# Side-chain requirements of a nanobody against the C2 domain of human tandem C2 domains nuclear protein

## The sequences and the site

The target is the C2 domain of human tandem C2 domains nuclear protein: DFGRLNVKLFYNSSVEQIWITVLQCRDLSWPSSYGDTPTVSIKGILTLPKPVHFKSSAKEGSNAIEFMETFVFAIKLQNLQTVRLVFKIQTQTPRKKTIGECSMSLRTLSTQEMDYSLDI

The starting binder is a nanobody (VHH) of 118 residues: QWQLVESGGGLVQAGGSLRLSCTASGFTISDYMMGWYRQTAGNEREWVAFIIDDDRISYADSVKGRFTISRDNAKNTVYLQMNSLKPEDTAVYYCATVPLDSGGPLSWGQGTPVTVSS

In silico complex, binder last:
């Protein structure tokens, strides 16, 4: 258990878009082998037949990292019924490395804004 | 060069009105979702309103009935008419955009500050 990733999801049915906000990582436990303060980004993947990829800006690593970045995709709700949202927590410096991963099903995606806390 | 430039912010008394403008250059706004977010110090940006076209407009609950988003494609400009302003509307207002076809991260302007005094 490396920590938690907080995200906000909203399916805006009036415009048929999924809005994904990467809020923050919290309670991160850095392995001693990482040394000091790598930069970190969050890579997201919607697992459609043609996958949709997105990536946050890189932030200085710490026990809690705020991103506060929103990604918007036009996708019909019915096309999300079998889709997972996968997040990979990646260092960018000193080198690119995936250090954690979490995911969630979008089968019951809400038409109201909902916060989620995902265990890494 | 691709740009969003906000204007129209300022200081206004509670109950007053302001009209914000966001002019785009380097792209055609009709191919994009255009919108407004706002941010107070220490808080996440919150969406306010967005427009795809005249039939697809959405507002946050906190501003419904008071704010109106519109666009002028000929001027490549989106507007936010803010009426019945309250002190809690005090924030930096950001124009935001994303391509309709590809989606992706929201792109932002530099923001225009609005202060509503009681």
């Amino acid at each position: 258990d490396f920590g938690r990733l907080n995200v906000k999801l909203f399916y805006n049915s009036s415009v048929e878009q999924i809005w994904i906000t990467v809020l923050q990582c919290r309670d991160l436990s850095w392995p001693s082998s990482y040394g000091d303060t790598p930069t970190v980004s969050i890579k997201g993947i919607l697992t459609l037949p043609k996958p949709v990829h997105f990536k946050s800006s890189a932030k200085e690593g710490s026990n809690a990292i705020e991103f506060m970045e929103t990604f918007v995709f036009a996708i019909k709700l019915q096309n999300l019924q079998t889709v997972r949202l996968v997040f990979k927590i990646q260092t960018q410096t000193p080198r690119k490395k995936t250090i954690g991963e979490c995911s969630m099903s979008l089968r019951t995606l809400s038409t109201q804004e909902m916060d989620y806390s995902l265990d890494i | 060069q691709w740009q969003l430039v906000e204007s129209g912010g300022g200081l206004v008394q509670a109950g007053g009105s302001l009209r914000l403008s966001c002019t785009a250059s380097g792209f055609t706004i009709s191919d994009y979702m255009m919108g407004w977010y706002r941010q107070t110090a220490g808080n996440e940006r919150e969406w306010v309103a967005f427009i795809i076209d005249d039939d697809r407009i959405s507002y946050a609950d906190s501003v419904k009935g008071r704010f109106t988003i519109s666009r002028d494609n000929a001027k490549n400009t989106v507007y936010l008419q803010m009426n019945s302003l309250k002190p809690e509307d005090t924030a930096v207002y950001y124009c935001a955009t994303v391509p309709l076809d590809s989606g992706g991260p929201l792109s932002w302007g530099q923001g225009t500050p609005v202060t509503v005094s009681s």

The site lies mostly on target strands, with a loop contributing S14 and V15. The nanobody's CDR3 runs along target residues 70 to 74: binder G104 and L106 form backbone hydrogen bonds with target V72 and T70, respectively, while binder V98, P105 and L106 pack against the same stretch. Binder W47 and F50 cover target W19, binder M33 meets target Q17, binder I52 rests on target V15, and binder E44 forms a salt bridge with target K8.

Numbering is sequential along each chain and follows no antibody scheme. Every substitution is in the binder, and each step is compared with the parent, the best design so far. All structures and effects come from a predictive model, and real binding may differ.

## CDR3 along the target strand

The first step, G104L, is predicted to be strongly deleterious. In the parent, this glycine pairs its backbone with that of target V72, whereas the leucine variant cannot be placed on the target with confidence. Glycine allows close approach and unusual backbone angles, and the pairing may depend on either.

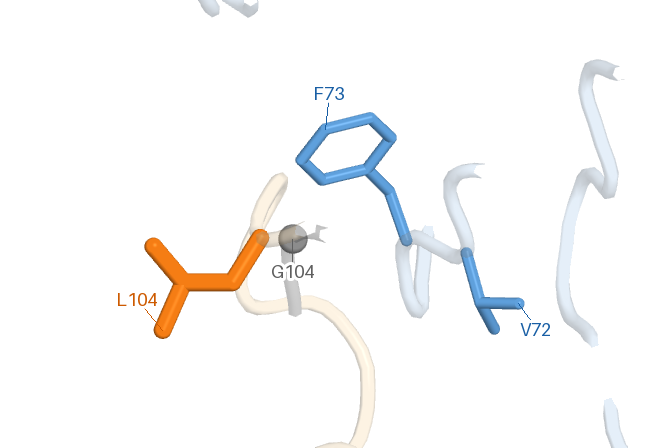
G104L laid onto the parent's pose, with the old residue in gray, the new one in orange and target V72 and F73 in blue. Here and below, any dashes link polar atoms that lie close in one sampled model; a bond that most other predictions lack is treated as absent in the text.

With S102Y, predicted affinity is much lower. This CDR3 serine only grazes target F73, yet tyrosine leaves the complex without a reliable arrangement. So slight a contact does not explain the result.

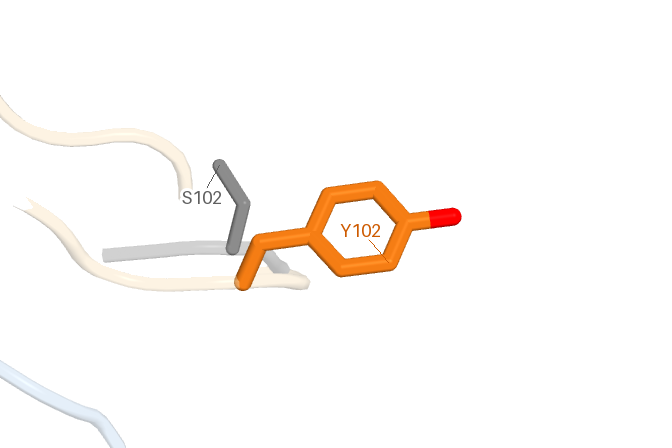
S102Y, with no target residue near enough to be drawn.

G104Y has a large negative predicted effect. An aromatic ring replaces the glycine bonded to target V72, and no dependable binding mode remains. As with leucine, there may be no room for a side chain where the backbones meet.

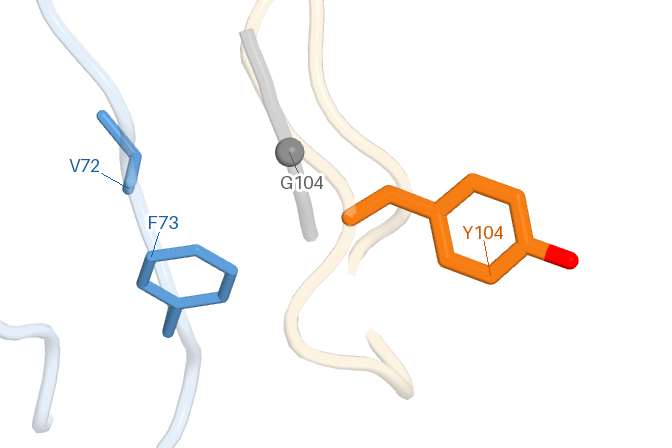
G104Y beside target V72 and F73.

G104M makes the nanobody far less likely to bind, by the model. Methionine is unbranched and adaptable, but the parent's pairing with target V72 again gives way to an uncertain placement. Side-chain flexibility appears insufficient to make up for the loss of glycine.

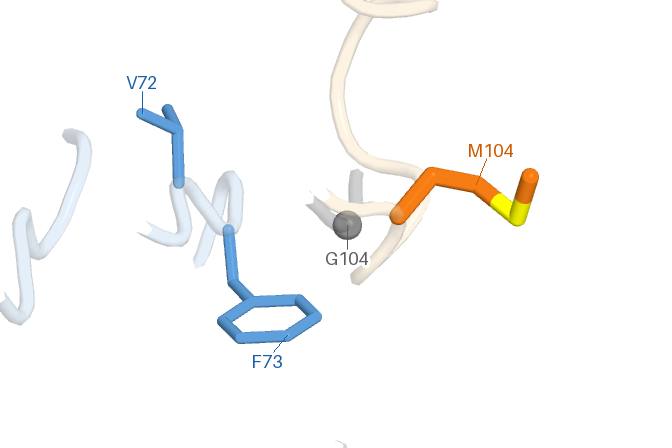
G104M laid onto the parent's pose, with target V72 and F73.

## CDR2 against target V15 and W19

I52R+R56Y is predicted to be very harmful. In the parent, I52 lies against target V15, and R56 lightly brushes target S14 and V15. The variant has no well-defined position on the target. Putting a long, charged side chain against a valine is a plausible cause, but the two substitutions cannot be judged separately.

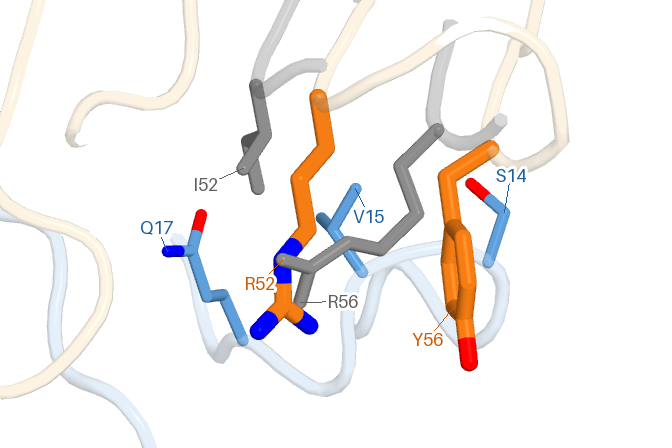
I52R+R56Y with target S14, V15 and Q17.

For F50Q, the predicted effect is strongly negative. The parent's phenylalanine packs against target W19, and with glutamine the model finds no convincing complex. A polar amide is probably a poor replacement for a broad, nonpolar ring against tryptophan.

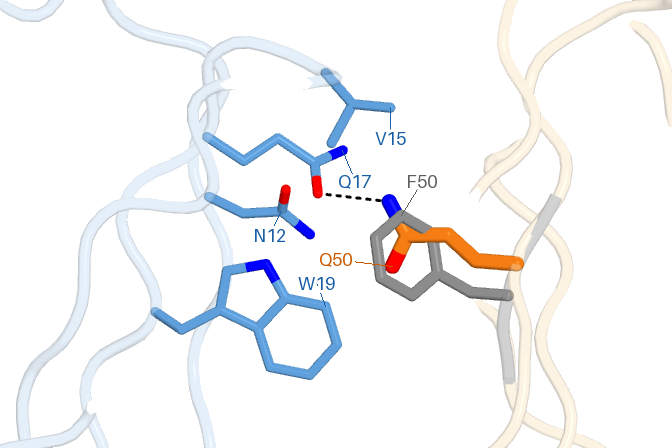
F50Q with target N12, V15, Q17 and W19.

## The CDR3 glycines and their neighbors

G104P is predicted to be highly deleterious. The backbone bond to target V72 can no longer be assessed, because the variant's placement is unreliable. Proline lacks an amide hydrogen and restricts the backbone, which generally suits strand pairing poorly, although the other replacements suggest that losing glycine is damaging in itself.

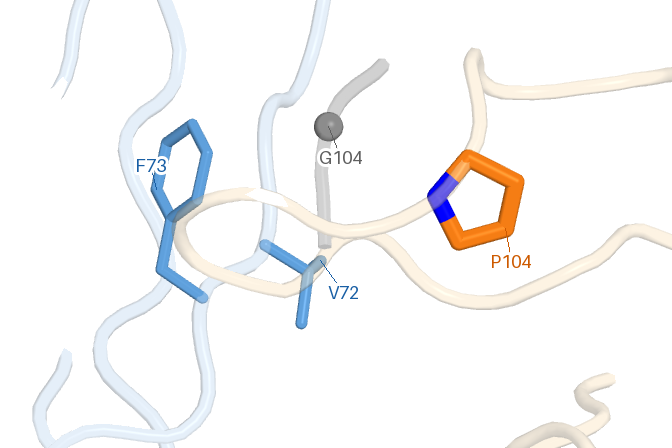
G104P laid onto the parent's pose, near target V72 and F73.

Predicted affinity is far lower for S102W+G104E. The pair alters both the marginal contact with target F73 and the residue bonded to target V72, and no trustworthy pose results. Since single substitutions at each position are already unfavorable, either could be responsible.

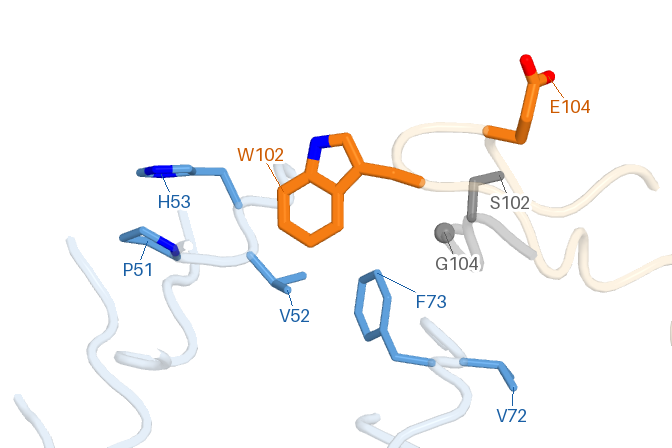
S102W+G104E laid onto the parent's pose, with target P51, V52, H53, V72 and F73.

L100V+G103A is predicted to be severely harmful. In the parent, L100 just reaches target A74, and G103 skims target V72 and F73. These chemically modest changes nevertheless leave the binding mode unresolved. Both restrict backbone freedom, so the shape of CDR3 may be at issue, but neither is tested alone.

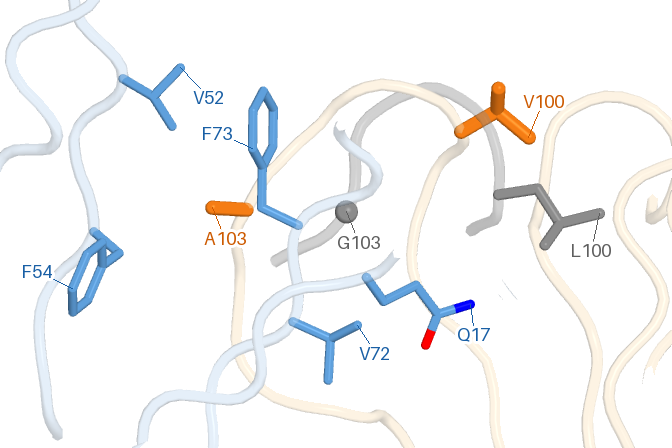
L100V+G103A with target Q17, V52, F54, V72 and F73.

## The target loop and the rim of the interface

I52V is predicted to be beneficial, and the variant becomes the parent. Valine keeps the packing against target V15 with one carbon fewer, and binder R56 gains a salt bridge with target E16. The shorter side chain may let CDR2 settle so that these charges can meet.

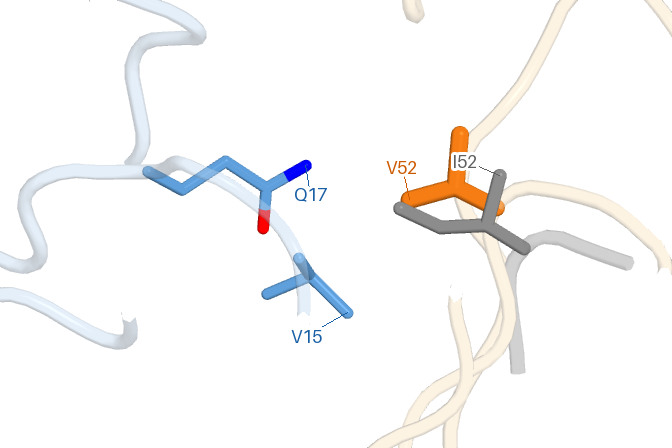
I52V with target V15 and Q17.

On this new parent, V52W has a strongly negative predicted effect. Tryptophan still contacts target V15, but the nanobody shifts. Binder M33 now reaches target V15 and binder Y37 meets target W19, while binder E44 comes close to the like charge of target E113. Meanwhile, binder W47 loses target F10, binder F50 loses target W19, and binder S58 loses a hydrogen bond to target N12. The large ring appears to fit only by displacing the rest of the interface.

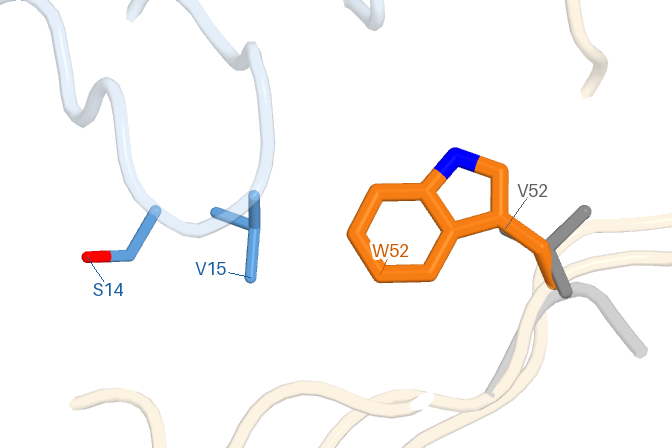
V52W with target S14 and V15, the parent laid onto the variant's pose.

D54A+D101E is predicted to be helpful, and both substitutions are carried forward. One removes a negative charge from CDR2, and the other lengthens an acidic side chain in CDR3. Neither position has a persistent target contact before or after, so the contacts do not explain the gain, and it cannot be assigned to either substitution.

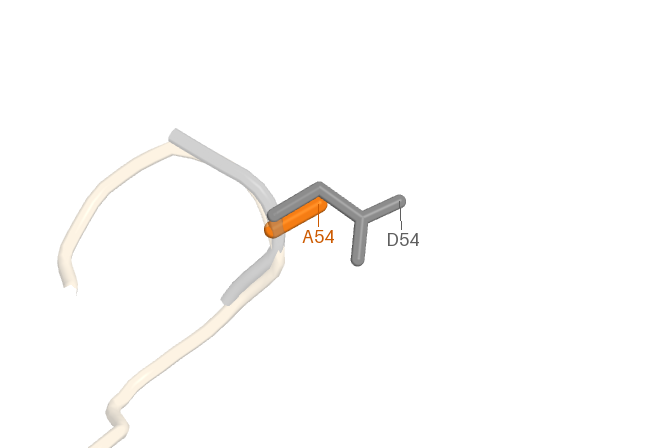
D54A, with no target residue close enough to be shown.

V52A leaves the design much less likely to bind, according to the model. Alanine no longer holds the contact with target V15, and packing is also lost between binder F50 and target Q17 and between binder R56 and target V15. Taken with isoleucine and tryptophan, this suggests a narrow size preference, in which valine reaches the target loop without crowding it.

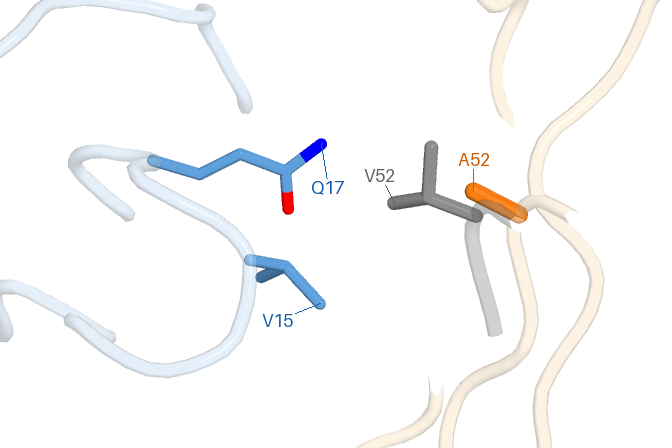
V52A with target V15 and Q17.

## CDR1 and CDR2 at target Q17 and N12

With M33S, predicted affinity is much higher, and this variant becomes the parent. The CDR1 methionine packs against target Q17, whereas serine forms a hydrogen bond with it. Glutamine offers both a donor and an acceptor, so a small hydroxyl group plausibly suits it better than a long, nonpolar chain.

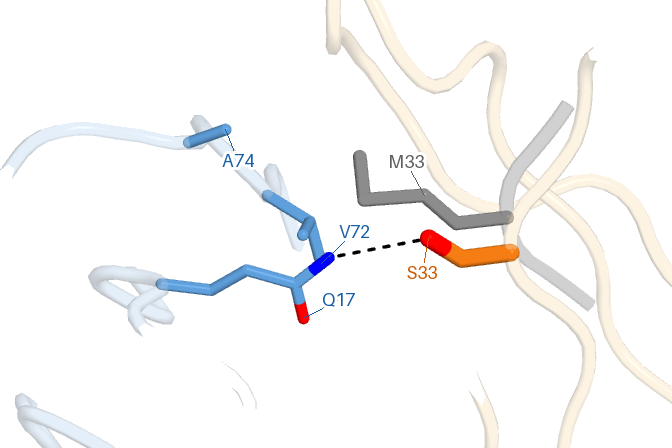
M33S with target Q17, V72 and A74.

S58Q is predicted to be strongly deleterious. The CDR2 serine forms a hydrogen bond with target N12. Glutamine instead lies against target N12 and S14 and bonds to the latter. The added contact does not compensate, which suggests that the short bond to target N12, or the compact side chain that makes it, matters more.

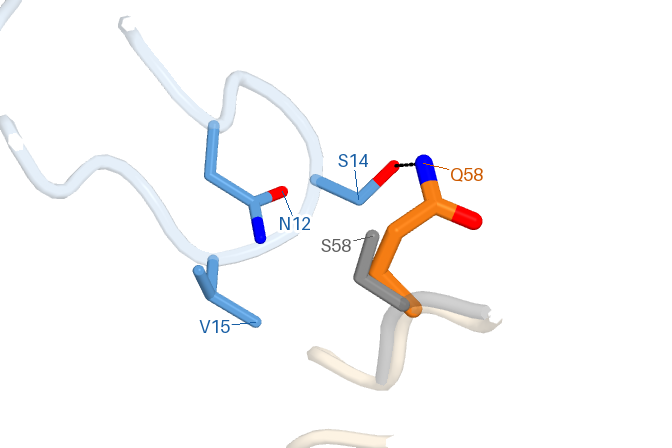
S58Q with target N12, S14 and V15.

The predicted effect of S33H+S58R is large and negative. Both serines, bonded in the parent to target Q17 and N12, give way to larger residues, and the model cannot settle on a complex. Crowding at these polar contacts is a reasonable inference, though the share of each substitution is unknown.

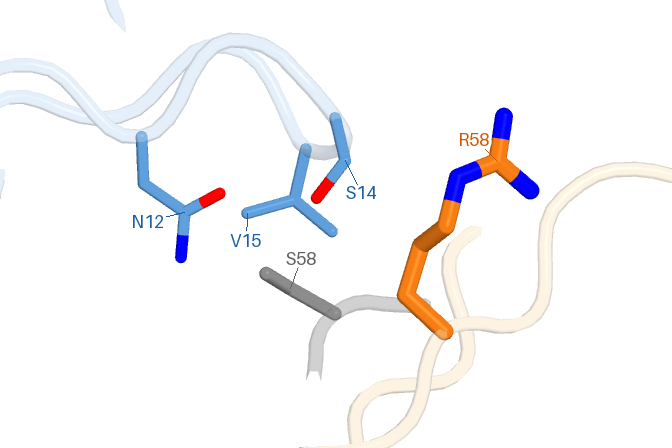
S58R with target N12, S14 and V15.

## CDR3 near target F73

S102R is predicted to be neutral, and the parent keeps its serine. Arginine, like serine, makes only glancing contact with target F73. Size alone therefore cannot account for the result with tyrosine, and this position may tolerate a flexible chain more readily than an aromatic ring.

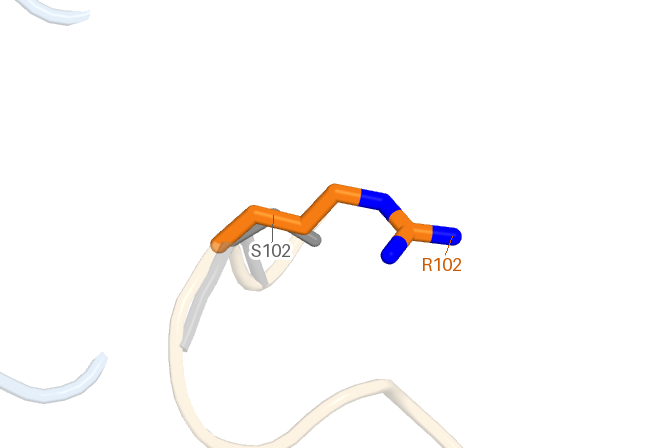
S102R, with no target residue within drawing distance.

## The interface as a whole

The best design carries M33S+I52V+D54A+D101E and, by the model, is far more likely to bind than the starting nanobody. Its interface is predicted with confidence.

Its sequence is: QWQLVESGGGLVQAGGSLRLSCTASGFTISDYSMGWYRQTAGNEREWVAFIVDADRISYADSVKGRFTISRDNAKNTVYLQMNSLKPEDTAVYYCATVPLESGGPLSWGQGTPVTVSS

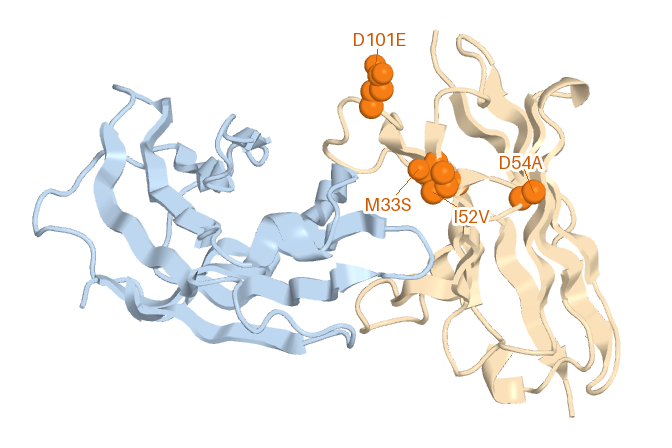
The final complex, with the target in pale blue, the binder in pale orange and the side chains that differ from the start as orange spheres.

The predictions favor a binder that pairs its CDR3 backbone with target T70 and V72, through L106 and G104, supported by nonpolar packing from V98, P105 and L106. They also favor an aromatic residue at binder position 50 against target W19. Binder W47, on target F10 and W19, and binder E44, on target K8 and M68, extend the modelled interface, although neither is varied here.

Around the target loop, the predictions favor small side chains with matching chemistry: valine at binder position 52 against target V15, and serines at positions 33 and 58 for hydrogen bonds to target Q17 and N12. Binder R56 adds packing on target V15 and a salt bridge with target E16. D54A+D101E is favored as a pair, for no reason evident in the contacts.

The changes to avoid, on these predictions, are replacing G104, exchanging F50 for a polar amide, making position 52 much larger or smaller than valine, lengthening S58, and placing an aromatic ring at position 102. Even CDR3 residues that scarcely reach the target call for caution, since small changes among them can unsettle the whole modelled complex.